# Talking through a binder to a CheW-like protein, replacement by replacement

The target was a CheW-like domain-containing protein from a Chloroflexota bacterium, and the binder was an antibody Fv with a heavy and a light chain, each numbered sequentially.

Target sequence: MRVIFEDVVVPDVGSLDLSVPATPEIRISAVRARQLVGIYMGNYVGLFLHGQTLDELVVREDRVYWRVPVILSRGRQGRIGIVGAVDVDADTGELMLDDLLIAEIKENARNLTTRQALEPVG

Starting binder: VH: QVQLQESGPGLVKPSETLSLTCTVSGGSISSGNAFLGWIRQPPGKGLEWIGSIDFEGITNYNPSLKSRVTISVDTSKNQFSLKMNSMTAADTAVYYCAREDFPSEDDYYDRDSERKFYWGQGTLVTVSS VL: QSALTQPPSVSGAPGQRVAISCTGSSANTGSIAYVHWYQQLPRTAPKLLIYGADRRPSGVPDRFSGSQSGTSASLVITGLQPEDEADYFCQSVRGNVGSLVFGTGTKVTVL

Co-folded model of the target and the binder:
Amino acid sequence: MRVIFEDVVVPDVGSLDLSVPATPEIRISAVRARQLVGIYMGNYVGLFLHGQTLDELVVREDRVYWRVPVILSRGRQGRIGIVGAVDVDADTGELMLDDLLIAEIKENARNLTTRQALEPVG
Amino acid sequence: QVQLQESGPGLVKPSETLSLTCTVSGGSISSGNAFLGWIRQPPGKGLEWIGSIDFEGITNYNPSLKSRVTISVDTSKNQFSLKMNSMTAADTAVYYCAREDFPSEDDYYDRDSERKFYWGQGTLVTVSS
Amino acid sequence: QSALTQPPSVSGAPGQRVAISCTGSSANTGSIAYVHWYQQLPRTAPKLLIYGADRRPSGVPDRFSGSQSGTSASLVITGLQPEDEADYFCQSVRGNVGSLVFGTGTKVTVL
């Protein structure tokens, strides 16, 4: 698991000052964060959008997030590519979504492949 | 087979608190990717989502009801519950409990895994003096 | 705004095709999220009919189909049968998983 610090001042030369929450609370597992992103994306943003296995924890402004990659994947064609990422608050499970992020994910998915709207008759 | 059954009073006086319980059979309330929810339907009208809770205790509430609603889970009894304070005549409705199961992560690449949504039979709650 | 708009009623004779629209606010990204559809027979609980705009669960006949484009979704019933007389609701989310919003509902009448 990698830990990424965002919004940190990094000097050219000298001491690096990292702020870590004194008692960070992880109440939402990495697996659950992936599930929440996958559920939202696949059900409400685009067919074949999934959360990917993650290996990144993000520390930003004294909060901790799971960074969940979003992939476009079709059953018979397999994984096509990464179309974005969603940060999930590791304490509350809140998805850091806004209309711009959703629009970018939709656009990236559209650019990667011809949209296929049909599913096999079930 | 997962089945849901609501229980609680059918009559509530104005200003009192409604308390309903949903009992789940045929499957654990804490297994898989289940979302547990409450939805109501005033007589002759549409469906209104009240709120939901997941297996890790994450709750979401309808903003218009949030100030007077609490949803909780009791895994030892395989039950989840709704409490709604300050009931009025406008709250008269059929109350449904519901459960939505999403495919597990192992099934993400198995395109044939389907979504399951289970409803209780509904219980009429009348708010009257 | 907080509800998805559906026509209050549609009707058709047995064997005909009917369509039910579901329209969200265009204020967000210029499109609505994918919707799910539920069938509610009289005096019964709703039943999931279509999910992810156009996918059918096991046991749902192929005469039910869904589609979505822009801010509008549609449920189509072909080969209309008397047992299809019911209320139909679309459903989406606002902002987060588990935060549901339902459509206003459509009564289908079989003549």

Every structure and every effect on binding described here was computed by a structure prediction model; these are reasonable guesses, not measurements.

## Light-chain tyrosine 34 to phenylalanine, with light-chain serine 92 to aspartate

The first variant carried two light-chain replacements. Tyr34, in the first binding loop, paired backbone to backbone with the target's Tyr44 and lay against Tyr44, Val45 and Gly46. Ser92, in the third loop, had no lasting contact with the target.

For this pair, predicted affinity showed a large loss, and the incumbent stayed. The model no longer placed the two proteins together with any confidence, so there were no new contacts to read. Phenylalanine lacks tyrosine's hydroxyl and aspartate adds a negative charge, but the pair could not tell us which mattered.

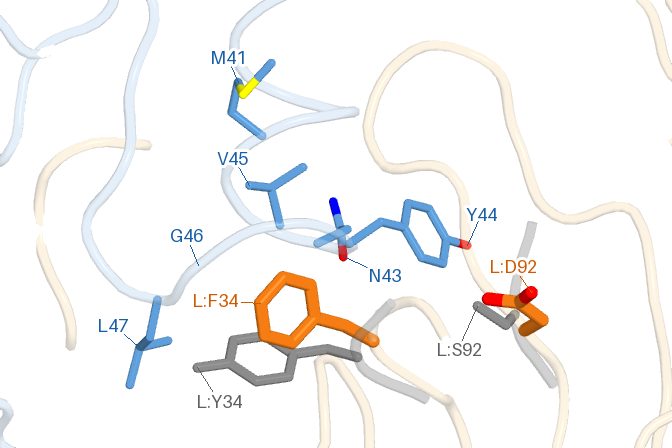
Light-chain Tyr34 to phenylalanine and Ser92 to aspartate, laid onto the earlier design's pose near target Asn43, Tyr44 and Val45; old side chains are gray, new ones orange and target residues blue. In every panel, a dashed line is a polar contact in that particular model; some don't hold up in repeat predictions, and the text doesn't count them.

## Light-chain serine 92 to leucine

Here serine 92 to leucine stood alone, at the same light-chain position without a steady partner on the target.

With this replacement, the complex was predicted to form far less readily, so the incumbent stayed. Again the model settled on no reliable arrangement. Leucine is larger and greasier than serine, and may have disturbed the loop itself; the contacts alone did not explain the loss.

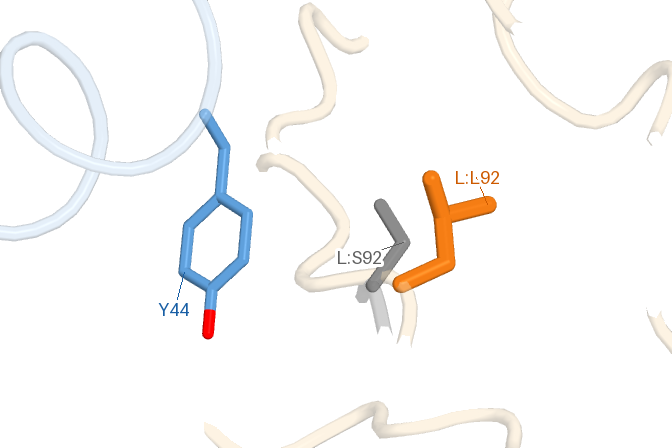
Light-chain Ser92 to leucine, laid onto the earlier design's pose, with target Tyr44.

## Heavy-chain phenylalanine 55 to tyrosine, with light-chain glycine 52 to phenylalanine

This variant changed both chains. Heavy-chain Phe55, in the second loop, rested on the target's Arg32. Light-chain Gly52, also in a second loop, only grazed Asn43.

Set against the incumbent for predicted binding, the variant came out at a tie, and was not carried forward. Heavy-chain Tyr55 made only slight contact with Arg32 and Gln35, while light-chain Phe52 covered Gly42, Asn43, Gly46 and Leu47. Heavy-chain Asn33 and Tyr109 also gained packing, on Ile39 and His50. The large new ring may have offset the weaker contact at 55, though the two effects were not separated.

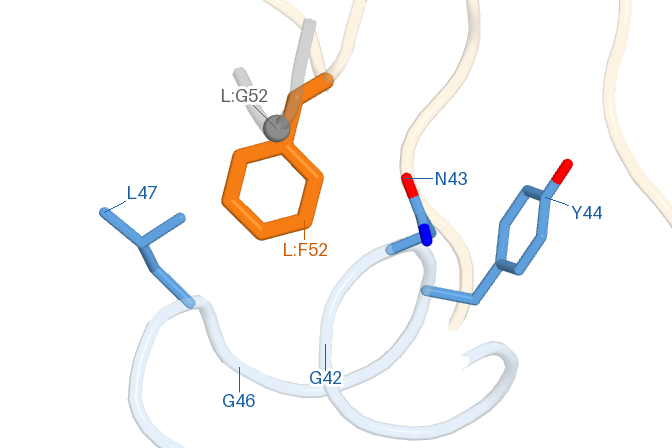
Light-chain Gly52 to phenylalanine beside target Gly42, Asn43, Gly46 and Leu47.

## Light-chain tyrosine 34 to asparagine

We return to light-chain Tyr34, still paired with the backbone of Tyr44 and packed against Tyr44, Val45 and Gly46. This time asparagine replaced it, with nothing else changed.

The variant was expected to fall far short of the incumbent in binding the target, and the incumbent stayed. No dependable pose emerged. Asparagine is smaller and has no aromatic ring, so it probably could not cover the same surface.

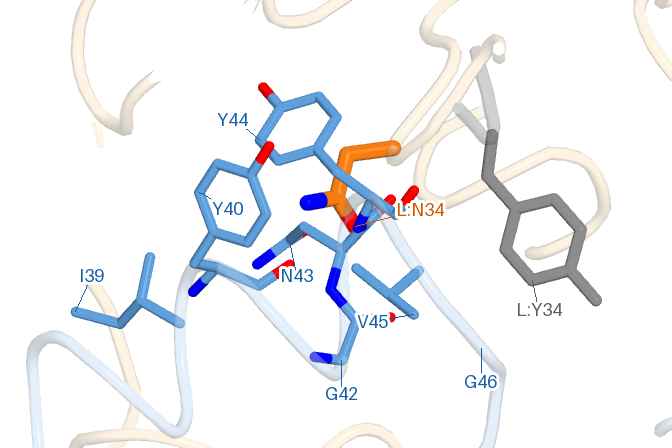
Light-chain Tyr34 to asparagine, laid onto the earlier design's pose near target Tyr44, Val45 and Gly46.

## Light-chain glutamine 91 to leucine, with light-chain serine 92 to methionine

Two neighbors in the third light-chain loop changed together. Gln91 brushed the target's Tyr44; Ser92 still had no steady contact.

The double replacement appeared, in the model, to impair binding severely, and the incumbent stayed. Once more the predicted placement was unreliable. Both changes swapped a polar side chain for a greasy one, which may have unsettled the loop, but their shares could not be divided.

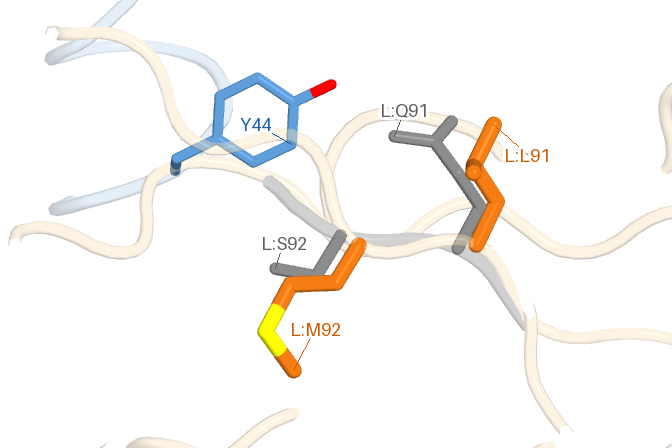
Light-chain Gln91 to leucine and Ser92 to methionine, laid onto the earlier design's pose, with target Tyr44.

## Heavy-chain glutamate 105 to tyrosine

Glu105 sits in the long third heavy-chain loop, where its negative charge formed a salt bridge with the target's Arg34. Tyrosine replaced it.

The substitution was predicted to be neutral for affinity, so the incumbent stayed. Tyr105 packed on Gly42 instead. Heavy-chain Arg115 shifted its hydrogen bond from Asn43 to Tyr44, Asn33 packed on Ile39, and light-chain Asn96 packed on Glu94. The new packing may have made up for the lost charge pairing.

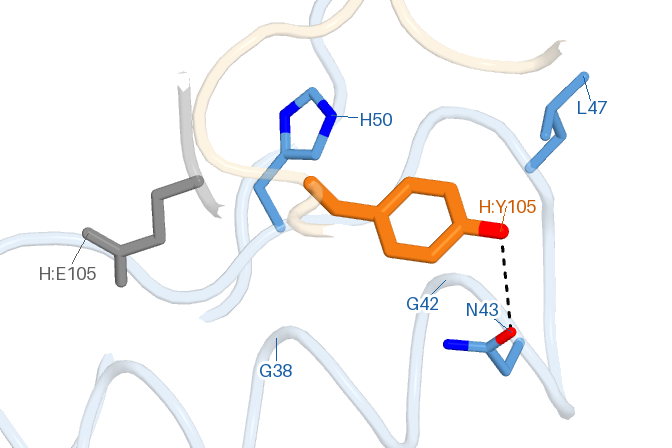
Heavy-chain Glu105 to tyrosine, with the old binder laid onto the new pose, near target Gly42, Asn43 and His50.

## Light-chain valine 93 to proline

Val93, in the third light-chain loop, packed against two target tyrosines, Tyr40 and Tyr44. Proline took its place.

Predicted affinity showed a gain, and this variant became the incumbent. Pro93 kept the packing on both tyrosines. Elsewhere, the backbone of heavy-chain Gly32 bonded to Arg32, heavy-chain Tyr108 packed on Ile39, and light-chain Ser31 hydrogen-bonded to Asp99. Proline is stiffer than valine, so a steadier loop is a plausible reason.

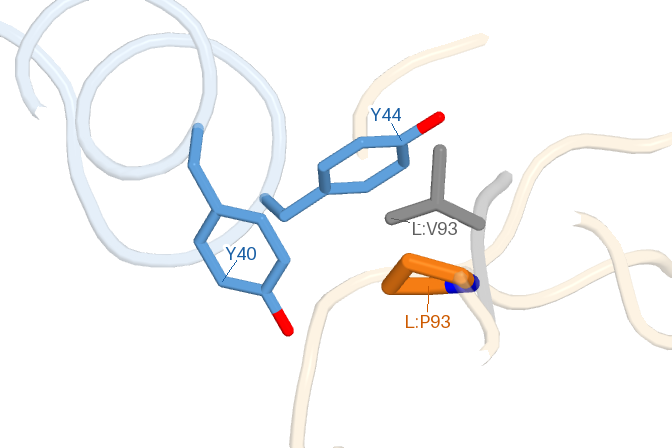
Light-chain Val93 to proline against target Tyr40 and Tyr44.

## Heavy-chain tyrosine 108 to histidine

Tyr108, in the third heavy-chain loop, packed on Gly38 and Ile39, and its side chain hydrogen-bonded to the backbone of Ile39 and to Asn43. Histidine replaced it.

With this change, the complex was predicted to form about as readily as before, and the incumbent stayed. His108 made only slight contact with the target's His50, while heavy-chain Asn33 gained packing on Ile39. The contacts do not explain why losing so much at 108 cost so little.

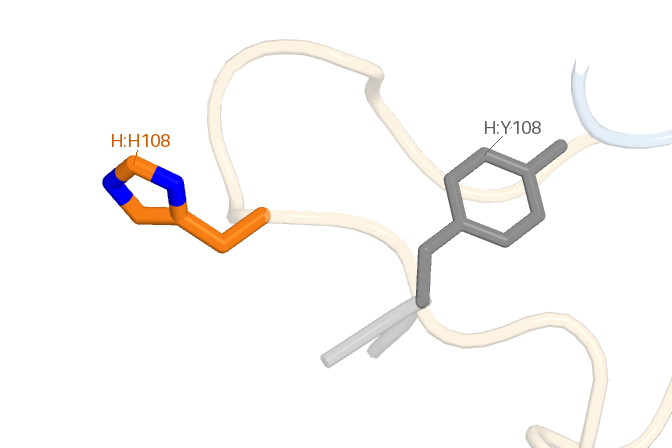
Heavy-chain Tyr108 to histidine, with the old binder laid onto the new pose and no target residue close enough to be drawn.

## Light-chain serine 31 to glutamate, with light-chain proline 93 to serine

In the incumbent, light-chain Ser31 hydrogen-bonded to the target's Asp99 through both backbone and side chain. Pro93 packed on Tyr40 and Tyr44. Both were replaced.

Compared with the incumbent for predicted binding, the advantage went clearly to the incumbent, which stayed. Glu31 held no steady contact; Ser93 still packed on both tyrosines. Light-chain Gln91 gained a hydrogen bond to Tyr44, but Ile32 lost its packing on Ala103. Glutamate's negative charge probably suited Asp99 poorly, though the change at 93 may have contributed.

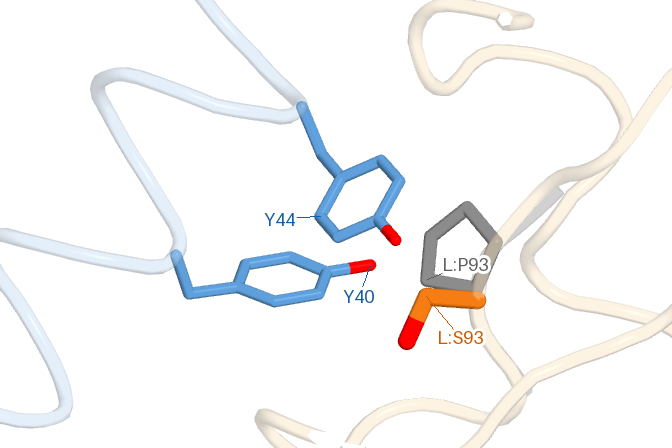
Light-chain Pro93 to serine against target Tyr40 and Tyr44.

## Heavy-chain arginine 111 to histidine, with light-chain proline 93 to histidine

Heavy-chain Arg111 packed on the target's Gly122, but its positive charge lay close to that of Arg74. Light-chain Pro93 again faced Tyr40 and Tyr44. Histidine replaced both.

The variant was expected to fall plainly short of the incumbent, and was set aside. His111 just touched Phe48, and His93 kept its packing on both tyrosines. Heavy-chain Tyr108 lost Ile39, and light-chain Ile32 lost Ala103. Losing proline's stiffness at 93 may have hurt, but the pair leaves that open.

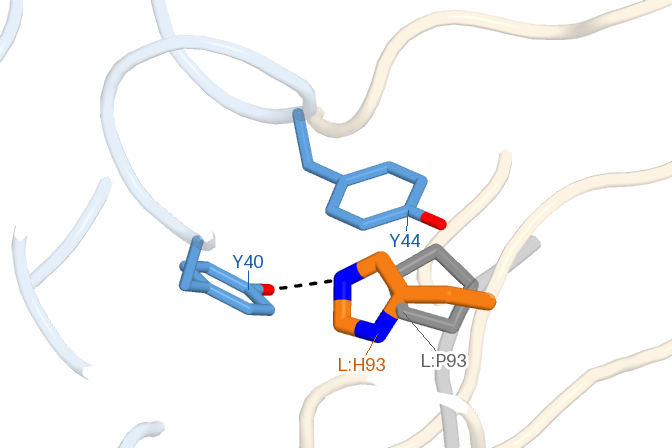
Light-chain Pro93 to histidine against target Tyr40 and Tyr44.

## Light-chain isoleucine 32 to aspartate

Ile32, in the first light-chain loop, packed on Asp99, Ile102 and Ala103, and its backbone hydrogen-bonded to Asp99 and Lys106. Aspartate replaced it.

This appeared, in the model, to impair binding greatly, and the incumbent stayed. Asp32 kept only the packing on Ile102. A negative charge likely fits badly beside greasy residues and the like-charged Asp99.

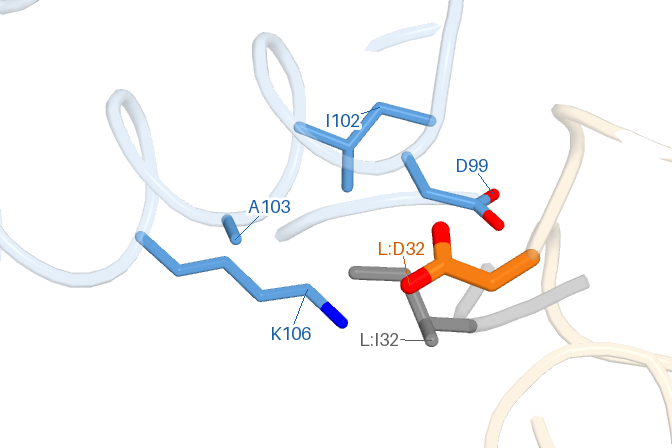
Light-chain Ile32 to aspartate near target Asp99, Ile102, Ala103 and Lys106.

## Heavy-chain proline 103 to leucine, with heavy-chain tyrosine 108 to arginine

Both replacements fell in the third heavy-chain loop. Pro103 grazed Asn43; Tyr108 packed on Gly38 and Ile39 and hydrogen-bonded to Asn43 and the backbone of Ile39.

The double substitution was predicted to enhance affinity, and it became the incumbent. The backbone of Leu103 bonded to Asn43. Arg108 packed on Gly42 and Leu47, and its side chain hydrogen-bonded to His50 and the backbone of Leu49. Nearby, Glu105 packed on His50 and Tyr109 bonded to the backbone of Gly75. Arginine's long polar side chain may have helped it reach these partners, but credit belongs to the pair.

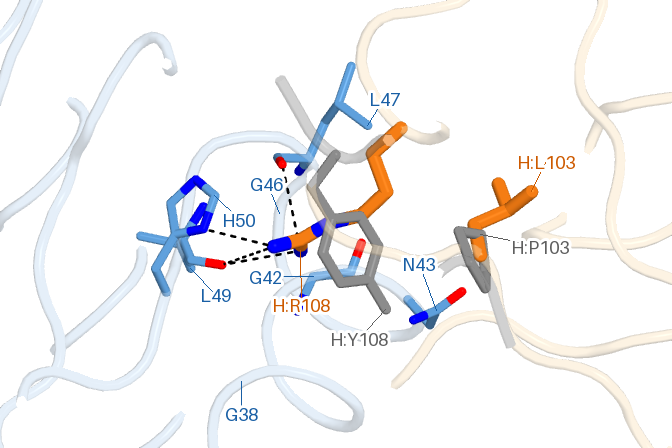
Heavy-chain Pro103 to leucine and Tyr108 to arginine near target Gly42, Asn43, Leu47, Leu49 and His50.

## Heavy-chain tyrosine 109 to threonine, with light-chain asparagine 28 to serine

Heavy-chain Tyr109 packed on Phe48, His50, Arg74 and Gly75, with side-chain hydrogen bonds to His50 and the backbones of Ser73 and Gly75. Light-chain Asn28 merely brushed Asp99.

Predicted affinity was at parity, so the incumbent stayed. Thr109 kept no steady contact, and Ser28 still brushed Asp99. Heavy-chain Arg108 gained a hydrogen bond to the backbone of Gly38. That seems a small return for so much lost, and the contacts do not account for the tie.

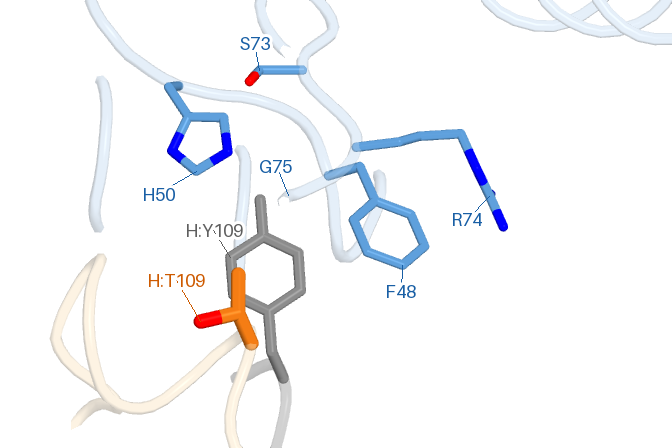
Heavy-chain Tyr109 to threonine near target Phe48, His50, Ser73, Arg74 and Gly75.

## Light-chain tyrosine 34 to glycine, with light-chain glycine 95 to serine

Light-chain Tyr34 still paired with the backbone of Tyr44 and packed on Tyr44 and Val45. Gly95, in the third loop, lightly touched Tyr40, Leu95 and Leu97.

With both replaced, the complex was predicted to form far less readily, and the incumbent stayed. The binder shifted on the target: Gly34 only grazed Asn43, while Ser95 packed on Tyr44. Heavy-chain Glu100 lost its bond to Tyr44, and Tyr109 lost contacts with His50 and Gly75. Glycine has no side chain to replace the ring, a likely contributor, though serine 95 came with it.

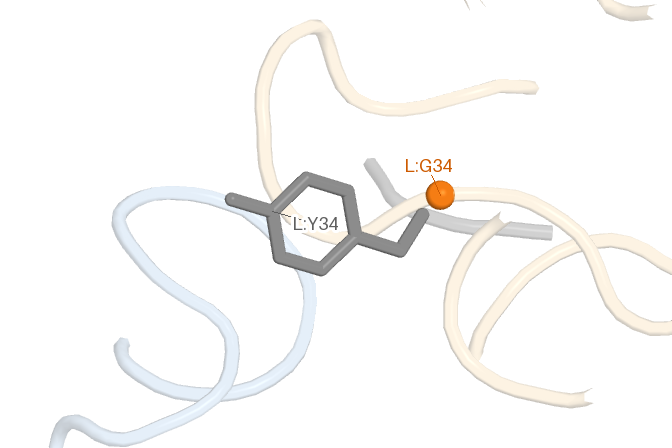
Light-chain Tyr34 to glycine, with the old binder laid onto the new pose and no target residue close enough to be drawn.

## Heavy-chain arginine 115 to leucine

Arg115, late in the third heavy-chain loop, hydrogen-bonded to and packed on the target's Tyr44. Leucine replaced it.

Against the incumbent, the predicted binding advantage went to the variant, which was carried forward. Leu115 only touched Asn43. Arg108 gained a hydrogen bond to the backbone of Gly38, while Glu105 lost one to His50. Removing a charge may have eased this spot, but the contacts do not show why.

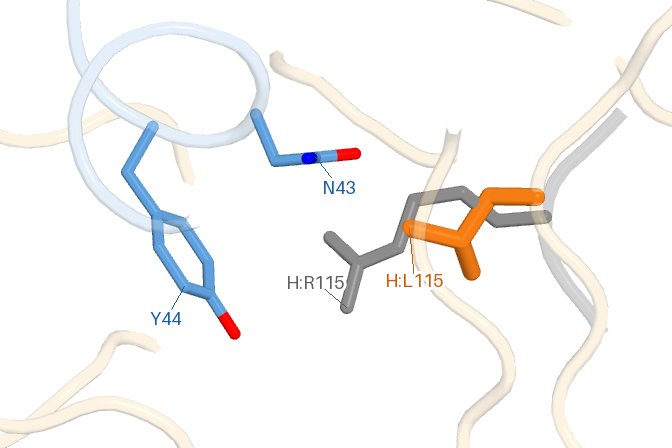
Heavy-chain Arg115 to leucine near target Asn43 and Tyr44.

## The overall best

That variant was the overall best, predicted to bind far better than the starting design. It combined light-chain Pro93 with heavy-chain Leu103, Arg108 and Leu115.

Final binder: VH: QVQLQESGPGLVKPSETLSLTCTVSGGSISSGNAFLGWIRQPPGKGLEWIGSIDFEGITNYNPSLKSRVTISVDTSKNQFSLKMNSMTAADTAVYYCAREDFLSEDDRYDRDSELKFYWGQGTLVTVSS VL: QSALTQPPSVSGAPGQRVAISCTGSSANTGSIAYVHWYQQLPRTAPKLLIYGADRRPSGVPDRFSGSQSGTSASLVITGLQPEDEADYFCQSPRGNVGSLVFGTGTKVTVL

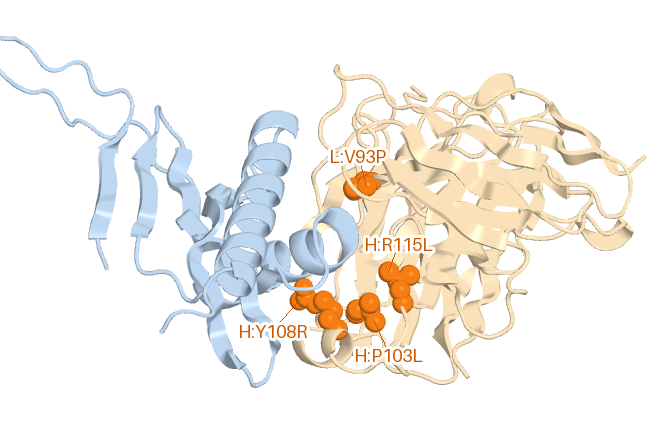
The whole final complex, with the target pale blue, the binder pale orange and the side chains that differ from the start shown as orange spheres.

## What this target wants from a binder

The predictions favor an aromatic light-chain Tyr34 over Tyr44 and Val45; asparagine alone was very costly there, while phenylalanine was tested only alongside another change. They favor a greasy residue at light-chain 32, against Ile102 and Ala103, and warn against negative charge near Asp99. At light-chain 93, proline beat valine; serine and histidine fared worse only in company. Light-chain 92 is best left as serine, even without a steady target contact.

On the heavy chain, arginine at 108 and leucine at 103 were favored together, reaching the stretch from Asn43 to His50. Leucine was favored over arginine at 115. Positions 105 and 109 looked tolerant, despite their many contacts. Asp54 facing Arg32, and Phe102 against Ile39, Asn43 and Tyr44, look worth keeping, though neither was varied. Contacts alone were an unreliable guide: some were lost at no predicted cost.